Designing a minibinder for a HicB-like antitoxin domain

The starting design is a helical minibinder of 90 residues that rests its third and fourth helices against the target, a HicB-like antitoxin domain-containing protein from Enterobacterales. All structures and binding outcomes here are computed, not measured.

Target sequence: MRYPVFVFMTKSGTYDGYFVDAIGCFFAGDTFDEALRDAELSFKQYMEVLAEDGGHTPAPSDEAACIDDPRLAQDNGVLAFVEIVHQA

Starting design: SEELARLSEEQIELIEEIERLIERLEELADEIKEKNPREGRRWRKGINKYERRLEDAIENGSPKEVIERIVEDLEAVLELFKKIKKVVGR

Predicted starting complex, target first:
């Protein structure tokens, strides 16, 4: 599944971000590509935590909902997508 | 500061609650980084984002509803951080 993320460049030139559908699921990297790889690792941990609570991973928001999300402009970010594999 | 002098008592109470939540989150970030430096980095960056949102709300004199939403978000973040810490800390 493809999950939307908002990614933004810091003043120091590194990249921070978070998952649109998972409040508190943050990620970071020294480059854009490293940030996206960190996003995959961060979301895998989020899924493990939810599974221990008997919860389910939320469904991804579609692109149209993300473009209209006020956080995108507020954080001066870009919309990207992370491929999440749900296999055991 | 001059921005704080223009805020209502209700807004100030919410800001103080946000500051306490951020302090709790920073403590958790310090603890997690001892076992997982990458997770500590992620959490610090997320906390910095919310600190900036708080600063913007104060500077702009944002209505109570905007400040309350920051409280709600940070409460959700705190609950997730506690859960992650249990998994990582085992």
């Amino acid at each position: 599944m493809r999950y939307p993320v908002f990614v933004f460049m810091t003043k120091s030139g590194t990249y921070d971000g978070y998952f649109v559908d998972a409040i508190g699921c943050f990620f970071a990297g020294d480059t854009f590509d490293e940030a996206l790889r960190d996003a995959e690792l961060s979301f895998k941990q989020y899924m493990e935590v939810l599974a221990e609570d008997g919860g389910h991973t939320p469904a991804p928001s579609d692109e149209a909902a993300c473009i209209d999300d006020p956080r995108l402009a507020q954080d001066n970010g870009v919309l990207a997508f992370v491929e999440i594999v749900h296999q055991a | 500061s001059e921005e704080l002098a223009r805020l209502s008592e209700e807004q100030i109470e919410l800001i103080e609650e946000i500051e306490r939540l951020i302090e709790r989150l920073e403590e958790l970030a310090d603890e997690i980084k001892e076992k997982n430096p990458r997770e500590g980095r992620r959490w610090r960056k997320g906390i910095n984002k919310y600190e900036r949102r708080l600063e913007d709300a104060i500077e702009n004199g944002s209505p109570k509803e905007v400040i309350e939403r920051i409280v709600e978000d940070l409460e959700a973040v705190l609950e997730l951080f506690k859960k992650i810490k249990k998994v990582v800390g085992r």

Target residues are always labelled as such below, and all others belong to the binder. Helix 3 presents basic side chains to acidic ones: Arg38 and Arg42 pair with target Asp38, Arg41 with target Asp30, Lys45 with target Asp16, and Lys49 and Arg53 with target Asp75. Helix 4 supplies a mostly hydrophobic face, with Leu80 against target Gly24 and Tyr46, and Ile84 and Val87 against target Val49. Both helices reach target Phe26, through Arg42, Tyr50, Val77 and Phe81.

Each candidate is made from, and compared with, the best design so far, called the template.

1. Q: What happens when two aromatic side chains grow, with Tyr50Trp + Phe81Trp? A: The candidate is predicted to bind more weakly. Both tryptophans still lie against target Phe26, and Trp81 adds a hydrogen bond to the backbone of target Gly24. However, Arg41 loses its hold on target Ala28, Gly29 and Asp30, suggesting that the larger rings shift the way helix 3 sits.

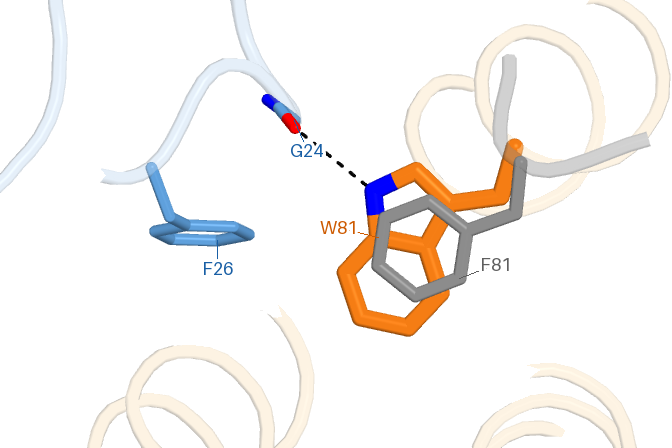
Phe81Trp beside target Gly24 and Phe26, with the old side chain gray, the new one orange and target residues blue. Each close-up shows one of several predicted models, with close polar atoms joined by dashes; the text goes by what most predictions agree on, which may be fewer bonds.

2. Q: How does the design fare with two charges removed by Arg53Asn + Asp73Ala? A: It is predicted to bind far more weakly. Arg53 gives up target Tyr18, Arg71 and Asp75, and the shorter asparagine hydrogen bonds to target Gln74, while Arg52 takes over the salt bridge. Position 73 only grazes target Ile23 before and after. The cost cannot be assigned to either substitution alone.

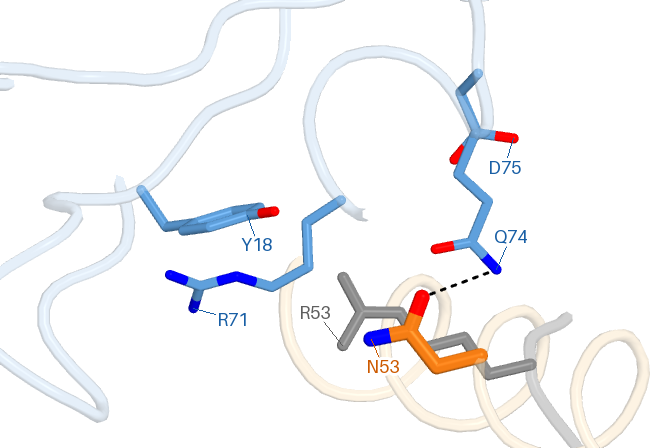
Arg53Asn with target Tyr18, Arg71, Gln74 and Asp75.

3. Q: What about rearranging the charges on helix 3 with Arg53Glu + Asp56Asn? A: This is predicted to be beneficial, and the candidate becomes the template. Glu53 keeps none of the arginine's steady contacts, and Asn56 just brushes target Gln74, so the contacts do not explain the gain. Plausibly, it helps to remove a positive charge near target Arg71 and a negative one near target Asp75.

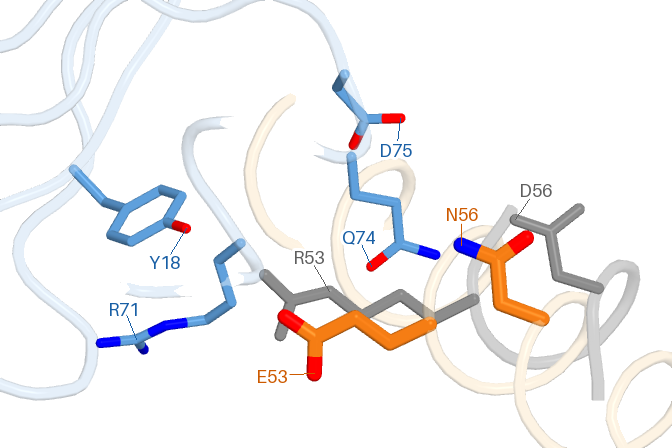
Arg53Glu + Asp56Asn with target Tyr18, Arg71, Gln74 and Asp75.

4. Q: What follows from Arg52Val + Asn56Asp + Val77Ile, spread over both interface helices? A: The combination is predicted to be deleterious. Valine cannot replace the salt bridge from Arg52 to target Asp75, and Asp56 loses the light contact with target Gln74. Ile77 reaches target Ile23 as well as Gly24 and Phe26, but that extra packing apparently fails to offset a more negative helix 3 facing an acidic site.

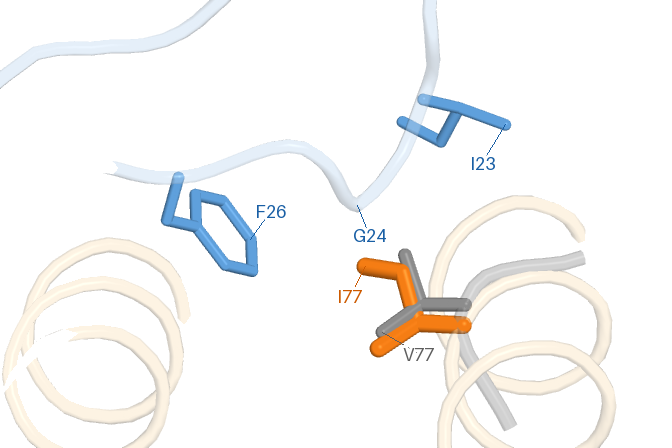
Val77Ile with target Ile23, Gly24 and Phe26.

5. Q: Suppose two valines on helix 4 become polar, with Val77Ser + Val87Arg? A: The candidate is predicted to bind more tightly, and both substitutions are carried forward. Val87 scarcely reaches target Val49 and Glu52, whereas the long, positive Arg87 forms salt bridges with target Glu48 and Glu52. Ser77 sits more loosely than valine on target Gly24 and Phe26, while Ala76 gains packing against target Ile23 and Leu80 against target Val49. Both charge pairing and a resettled helix may contribute.

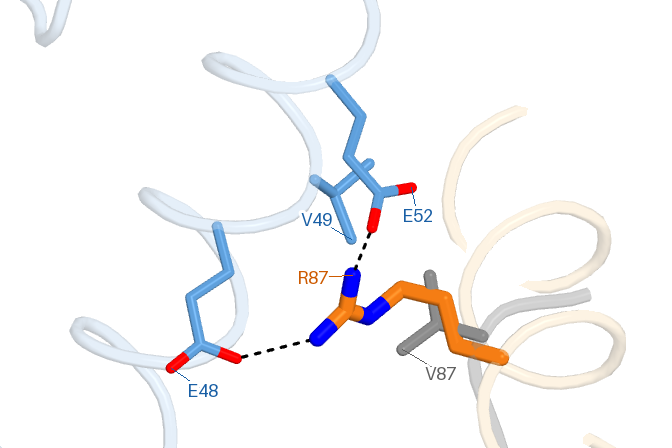
Val87Arg with target Glu48, Val49 and Glu52.

6. Q: What is the effect of removing three positive charges with Lys45Ala + Lys49Asn + Arg90Gln? A: The set is predicted to be advantageous and joins the template. Ala45 still meets target Asp16, and Asn49 still meets target Tyr18 and Phe26, although Gln90 drops the terminal salt bridge to target Glu52. New hydrogen bonds link Arg41 to the backbone of target Gly29, Asn56 to target Asp75, and Asn60 to target Gln74. Shorter side chains may let helix 3 settle better along its length.

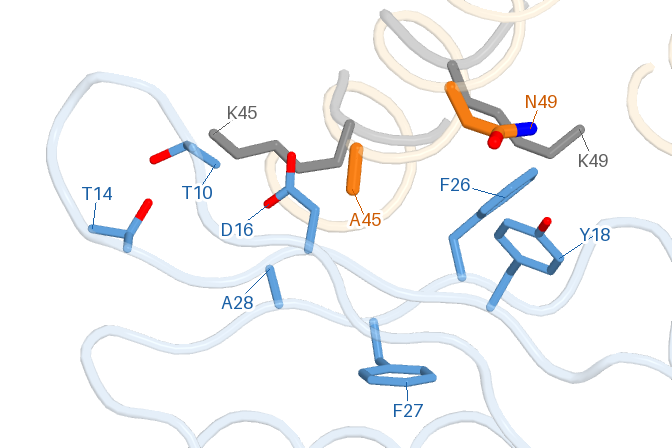
Lys45Ala + Lys49Asn with target residues including Asp16, Tyr18 and Phe26.

7. Q: How does the template respond to losing two acids through Glu39Thr + Glu65Ala? A: The pair is predicted to be neutral and is not kept. Threonine loses the hydrogen bond that Glu39 makes with target Gln45, while Arg42 gains packing against target Phe27 and Asp38. Position 65 has no steady target contact either way. The lost hydrogen bond therefore seems dispensable.

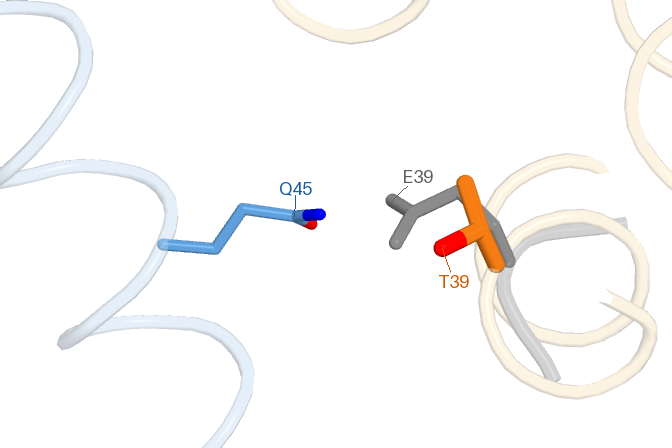
Glu39Thr with target Gln45.

8. Q: What if two small neighbours on helix 3 are enlarged, with Ala45Arg + Gly46Trp? A: This is predicted to be severely damaging. In the template, Ala45 rests against target Asp16 and Gly46 lies just at the edge of target Phe26. The candidate cannot be placed reliably on the target, so its contacts are unknown. A reasonable inference is that the helix passes too close here to fit so much bulk.

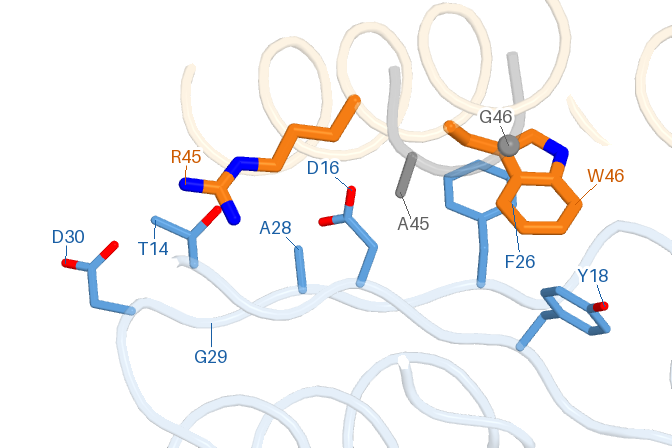
Ala45Arg + Gly46Trp with target residues including Asp16, Tyr18 and Phe26.

9. Q: Where does Arg42Trp + Ala45Lys + Arg52Asn, all on helix 3, leave the design? A: It is predicted to bind far more weakly. No dependable model of the complex emerges. The template uses Arg42 to pair with target Asp38 and Arg52 to pair with target Asp75, and neither replacement carries a charge. Losing both anchors is a likely cause, though the longer side chain at position 45 could contribute.

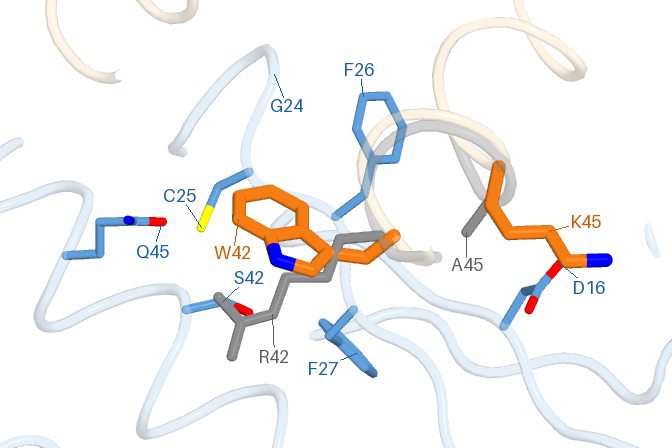
Arg42Trp + Ala45Lys with target residues including Asp16, Phe26 and Ser42.

10. Q: What comes of Gly46Ala + Asn60Lys + Arg87Met? A: These are predicted to be tolerated, with no gain, so the template stays. Ala46 packs against target Phe26, while Phe81 moves from that ring to target Gly24. Lys60 lies against target Gln74 instead of hydrogen bonding to it. Met87 exchanges the arginine's salt bridges for packing against target Glu48 and Val49, which suggests that reach may serve here as well as charge.

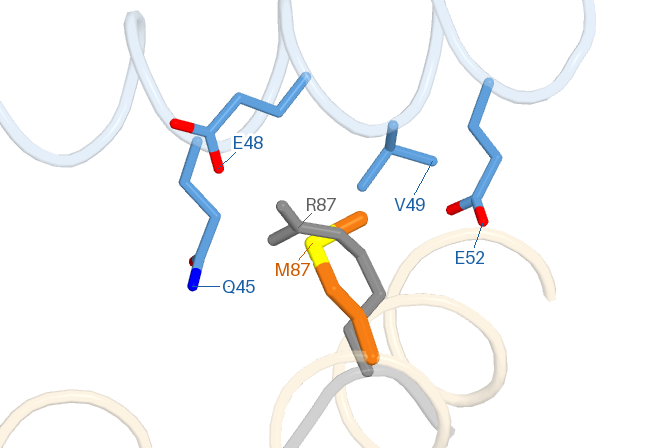
Arg87Met with target Gln45, Glu48, Val49 and Glu52.

11. Q: How does Arg41Pro + Arg42Ile + Asp73Glu compare with the template? A: It is predicted to be strongly deleterious. The arginines' salt bridges to target Asp30 and Asp38 disappear, as does the hydrogen bond to the backbone of target Gly29. Ile42 retains contact with target Phe26, and Glu73 with target Ile23. Proline lacks a backbone amide hydrogen and may also distort helix 3, where Arg52 switches from target Asp75 to target Asp16.

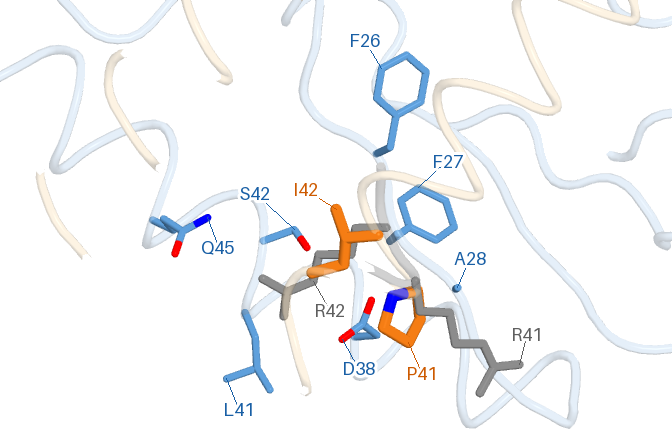
Arg41Pro + Arg42Ile with target residues including Phe26, Ala28 and Asp38.

12. Q: What do the conservative substitutions Arg42Lys + Glu53Gln do? A: The candidate is predicted to bind more weakly. Lys42 keeps contact with target Phe26 and reaches target Phe27 and Gln45, but it does not pair with target Asp38. Position 53 remains marginal to the interface, and Asn60 loses its hydrogen bond to target Gln74. Arginine's broad guanidinium group may matter beyond its charge, although Gln53 could share the cost.

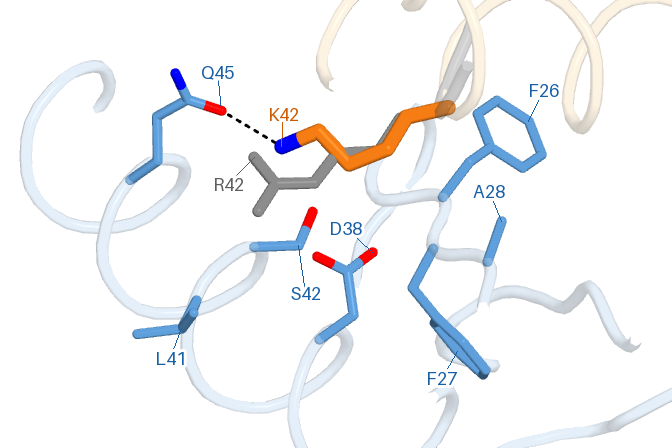
Arg42Lys with target residues including Phe26, Phe27, Asp38 and Gln45.

13. Q: What if helix 3 gains a ring and helix 4 loses one, with Gly46Trp + Phe81Arg? A: The exchange is predicted to be highly damaging. Trp46 lies against target Phe26, while Arg81 leaves that ring and hydrogen bonds to the backbone of target Gly24. Glu39 loses target Gln45, and Ala76 loses target Ile23. Both candidates containing Trp46 fare very poorly, which points to crowding, but a charge in this hydrophobic patch may also be costly.

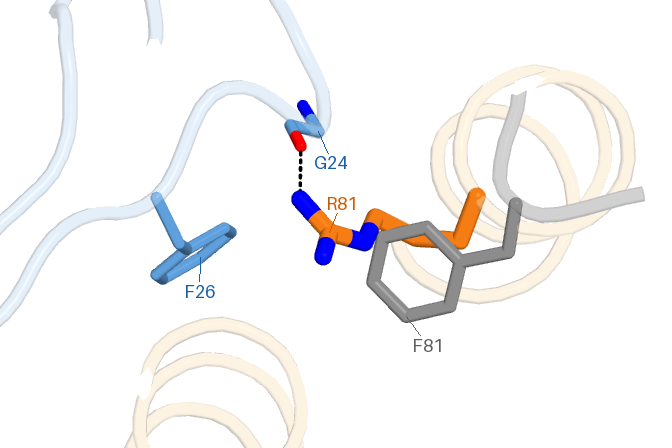
Phe81Arg with target Gly24 and Phe26.

14. Q: What is the result of Lys33Glu + Asn49Lys + Leu80Val, each on a different helix? A: The set is predicted to be neutral and is not adopted. Position 33, on helix 2, makes no steady target contact. Lys49 keeps target Tyr18 and Phe26 but brings its positive charge near target Arg71. The shorter Val80 keeps target Gly24 and Tyr46 and loses target Val49. New hydrogen bonds, from Arg42 to target Gln45 and Ser77 to the backbone of target Gly24, may compensate.

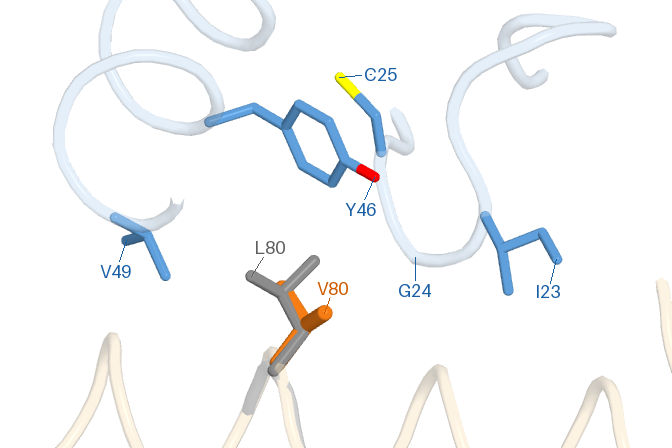
Leu80Val with target residues including Gly24, Tyr46 and Val49.

15. Q: How does helix 3 take to Arg38Tyr + Ala45Lys? A: This design is predicted to bind more weakly. Tyr38 loses the arginine's slight contact with target Asp38. Lys45 touches target Asp16 and Ala28 without forming a salt bridge, and Arg41 loses its hydrogen bond to target Gly29. That bond arrives along with Ala45 in candidate 6, which supports a preference for a small residue without proving it.

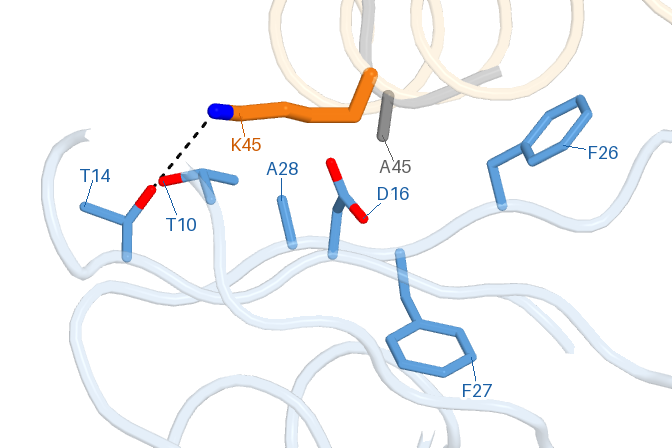
Ala45Lys with target residues including Asp16, Phe26 and Ala28.

16. Q: And what of the polar substitutions Arg38Gln + Asp73Glu? A: They are predicted to be tolerated without benefit, leaving the template unchanged. Gln38 engages more than the arginine does, hydrogen bonding to target Asp38 and the backbone of target Ala28, while Glu73 stays against target Ile23. Meanwhile, Arg41 and Asn60 lose their hydrogen bonds to target Gly29 and Gln74, so gains and losses appear to cancel.

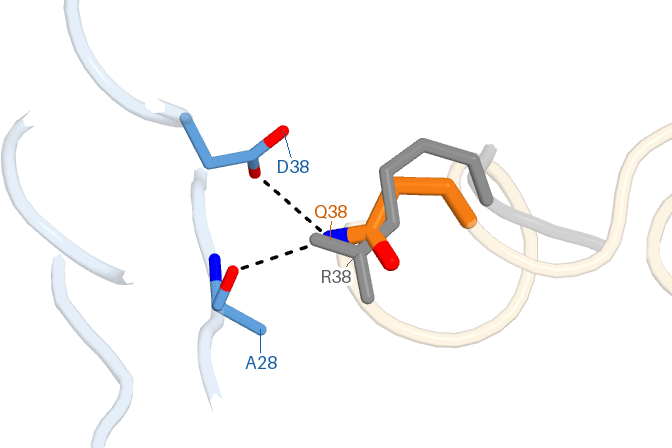
Arg38Gln with target Ala28 and Asp38.

17. Q: What happens when Arg38Phe + Arg42Pro replaces two arginines on helix 3? A: The candidate is predicted to bind much more weakly. Phe38 finds no steady partner. Pro42 only skims target Phe26 and cannot pair with target Asp38, and neighbouring Arg41 loses target Gly29. Because Arg38 hardly engages the template's partner, the lost Arg42 contacts and a proline within the helix are the likelier causes.

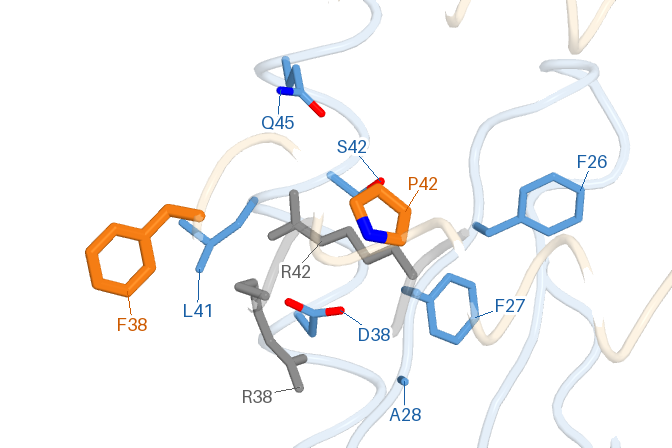
Arg38Phe + Arg42Pro with target residues including Phe26, Asp38 and Ser42.

18. Q: What does Glu51Leu + Pro63Ser, in helix 3 and the following loop, bring? A: It is predicted to be neutral and is not carried forward. Neither position has a steady target contact before or after, and the only interface change is added packing of Arg42 against target Asp38. The substitutions probably lie too far from the binding surface to matter.

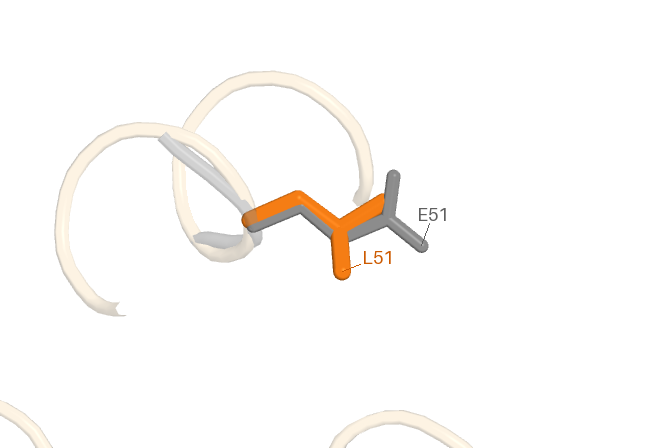
Glu51Leu, with no target residue near enough to be drawn.

19. Q: How does the design fare with the less bulky Tyr50Lys + Arg52Ala + Ile84Val? A: The combination is predicted to be deleterious. Lys50 gives up the aromatic contact with target Phe26 and puts a like charge near target Arg71. Ala52 loses the arginine's packing against target Phe8 and its salt bridge to target Asp75. Val84 still meets target Gln45, so the two helix 3 substitutions are the more probable causes.

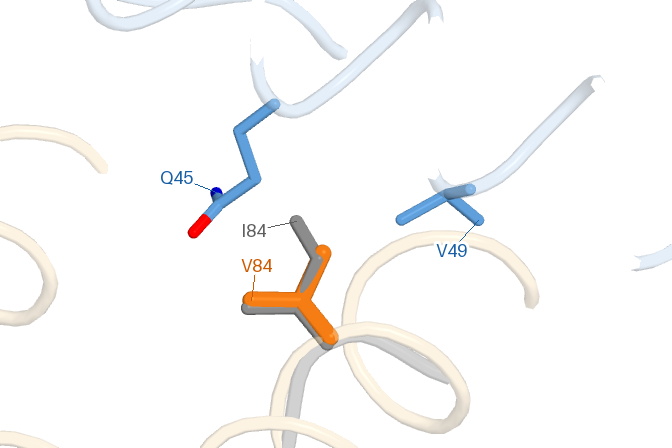
Ile84Val with target Gln45 and Val49.

The best design overall is candidate 6, which carries Lys45Ala + Lys49Asn + Arg53Glu + Asp56Asn + Val77Ser + Val87Arg + Arg90Gln. It is predicted to bind far more tightly than the starting design, and its interface is modelled with confidence.

Final design: SEELARLSEEQIELIEEIERLIERLEELADEIKEKNPREGRRWRAGINNYERELENAIENGSPKEVIERIVEDLEASLELFKKIKKRVGQ

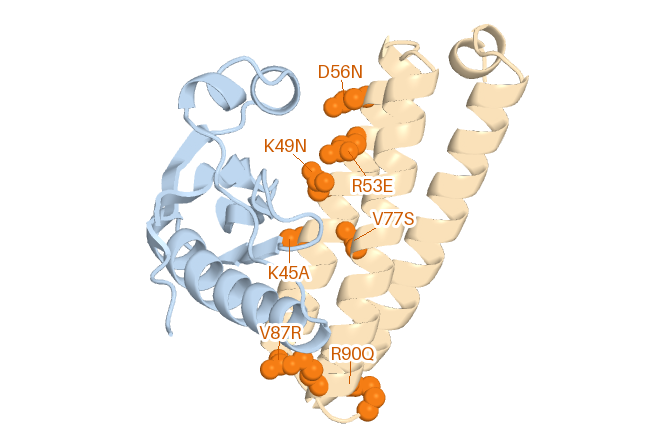
The final complex, with the target pale blue, the binder pale orange and side chains that differ from the start as orange spheres.

Against this target, the predictions favor arginines at particular sites on helix 3: Arg41 for target Asp30, Arg42 for target Asp38 and Phe26, and Arg52 for target Asp75 and Phe8. Every candidate that replaces one is predicted to bind more weakly, though always with other substitutions present. Elsewhere on that helix, they favor small residues at 45 and 46, neutral amides at 49, 56 and 60, and glutamate at 53, with lysine tolerated at 49 and 60.

Around target Phe26, the favored side chains are the aromatic Tyr50 and Phe81. Helix 4 adds hydrophobic packing from Ala76, Leu80 and Ile84 and accepts a small serine at 77. It then meets target Glu48, Glu52 and Asp53 with Lys83 and a long side chain at 87, either arginine or, in one combination, methionine.

The predictions argue against bulk at 45 and 46, proline in helix 3, and replacing the aromatics at 50 and 81 with positive charges or a pair of tryptophans. They also suggest judging each new contact by what the rest of the interface gives up for it.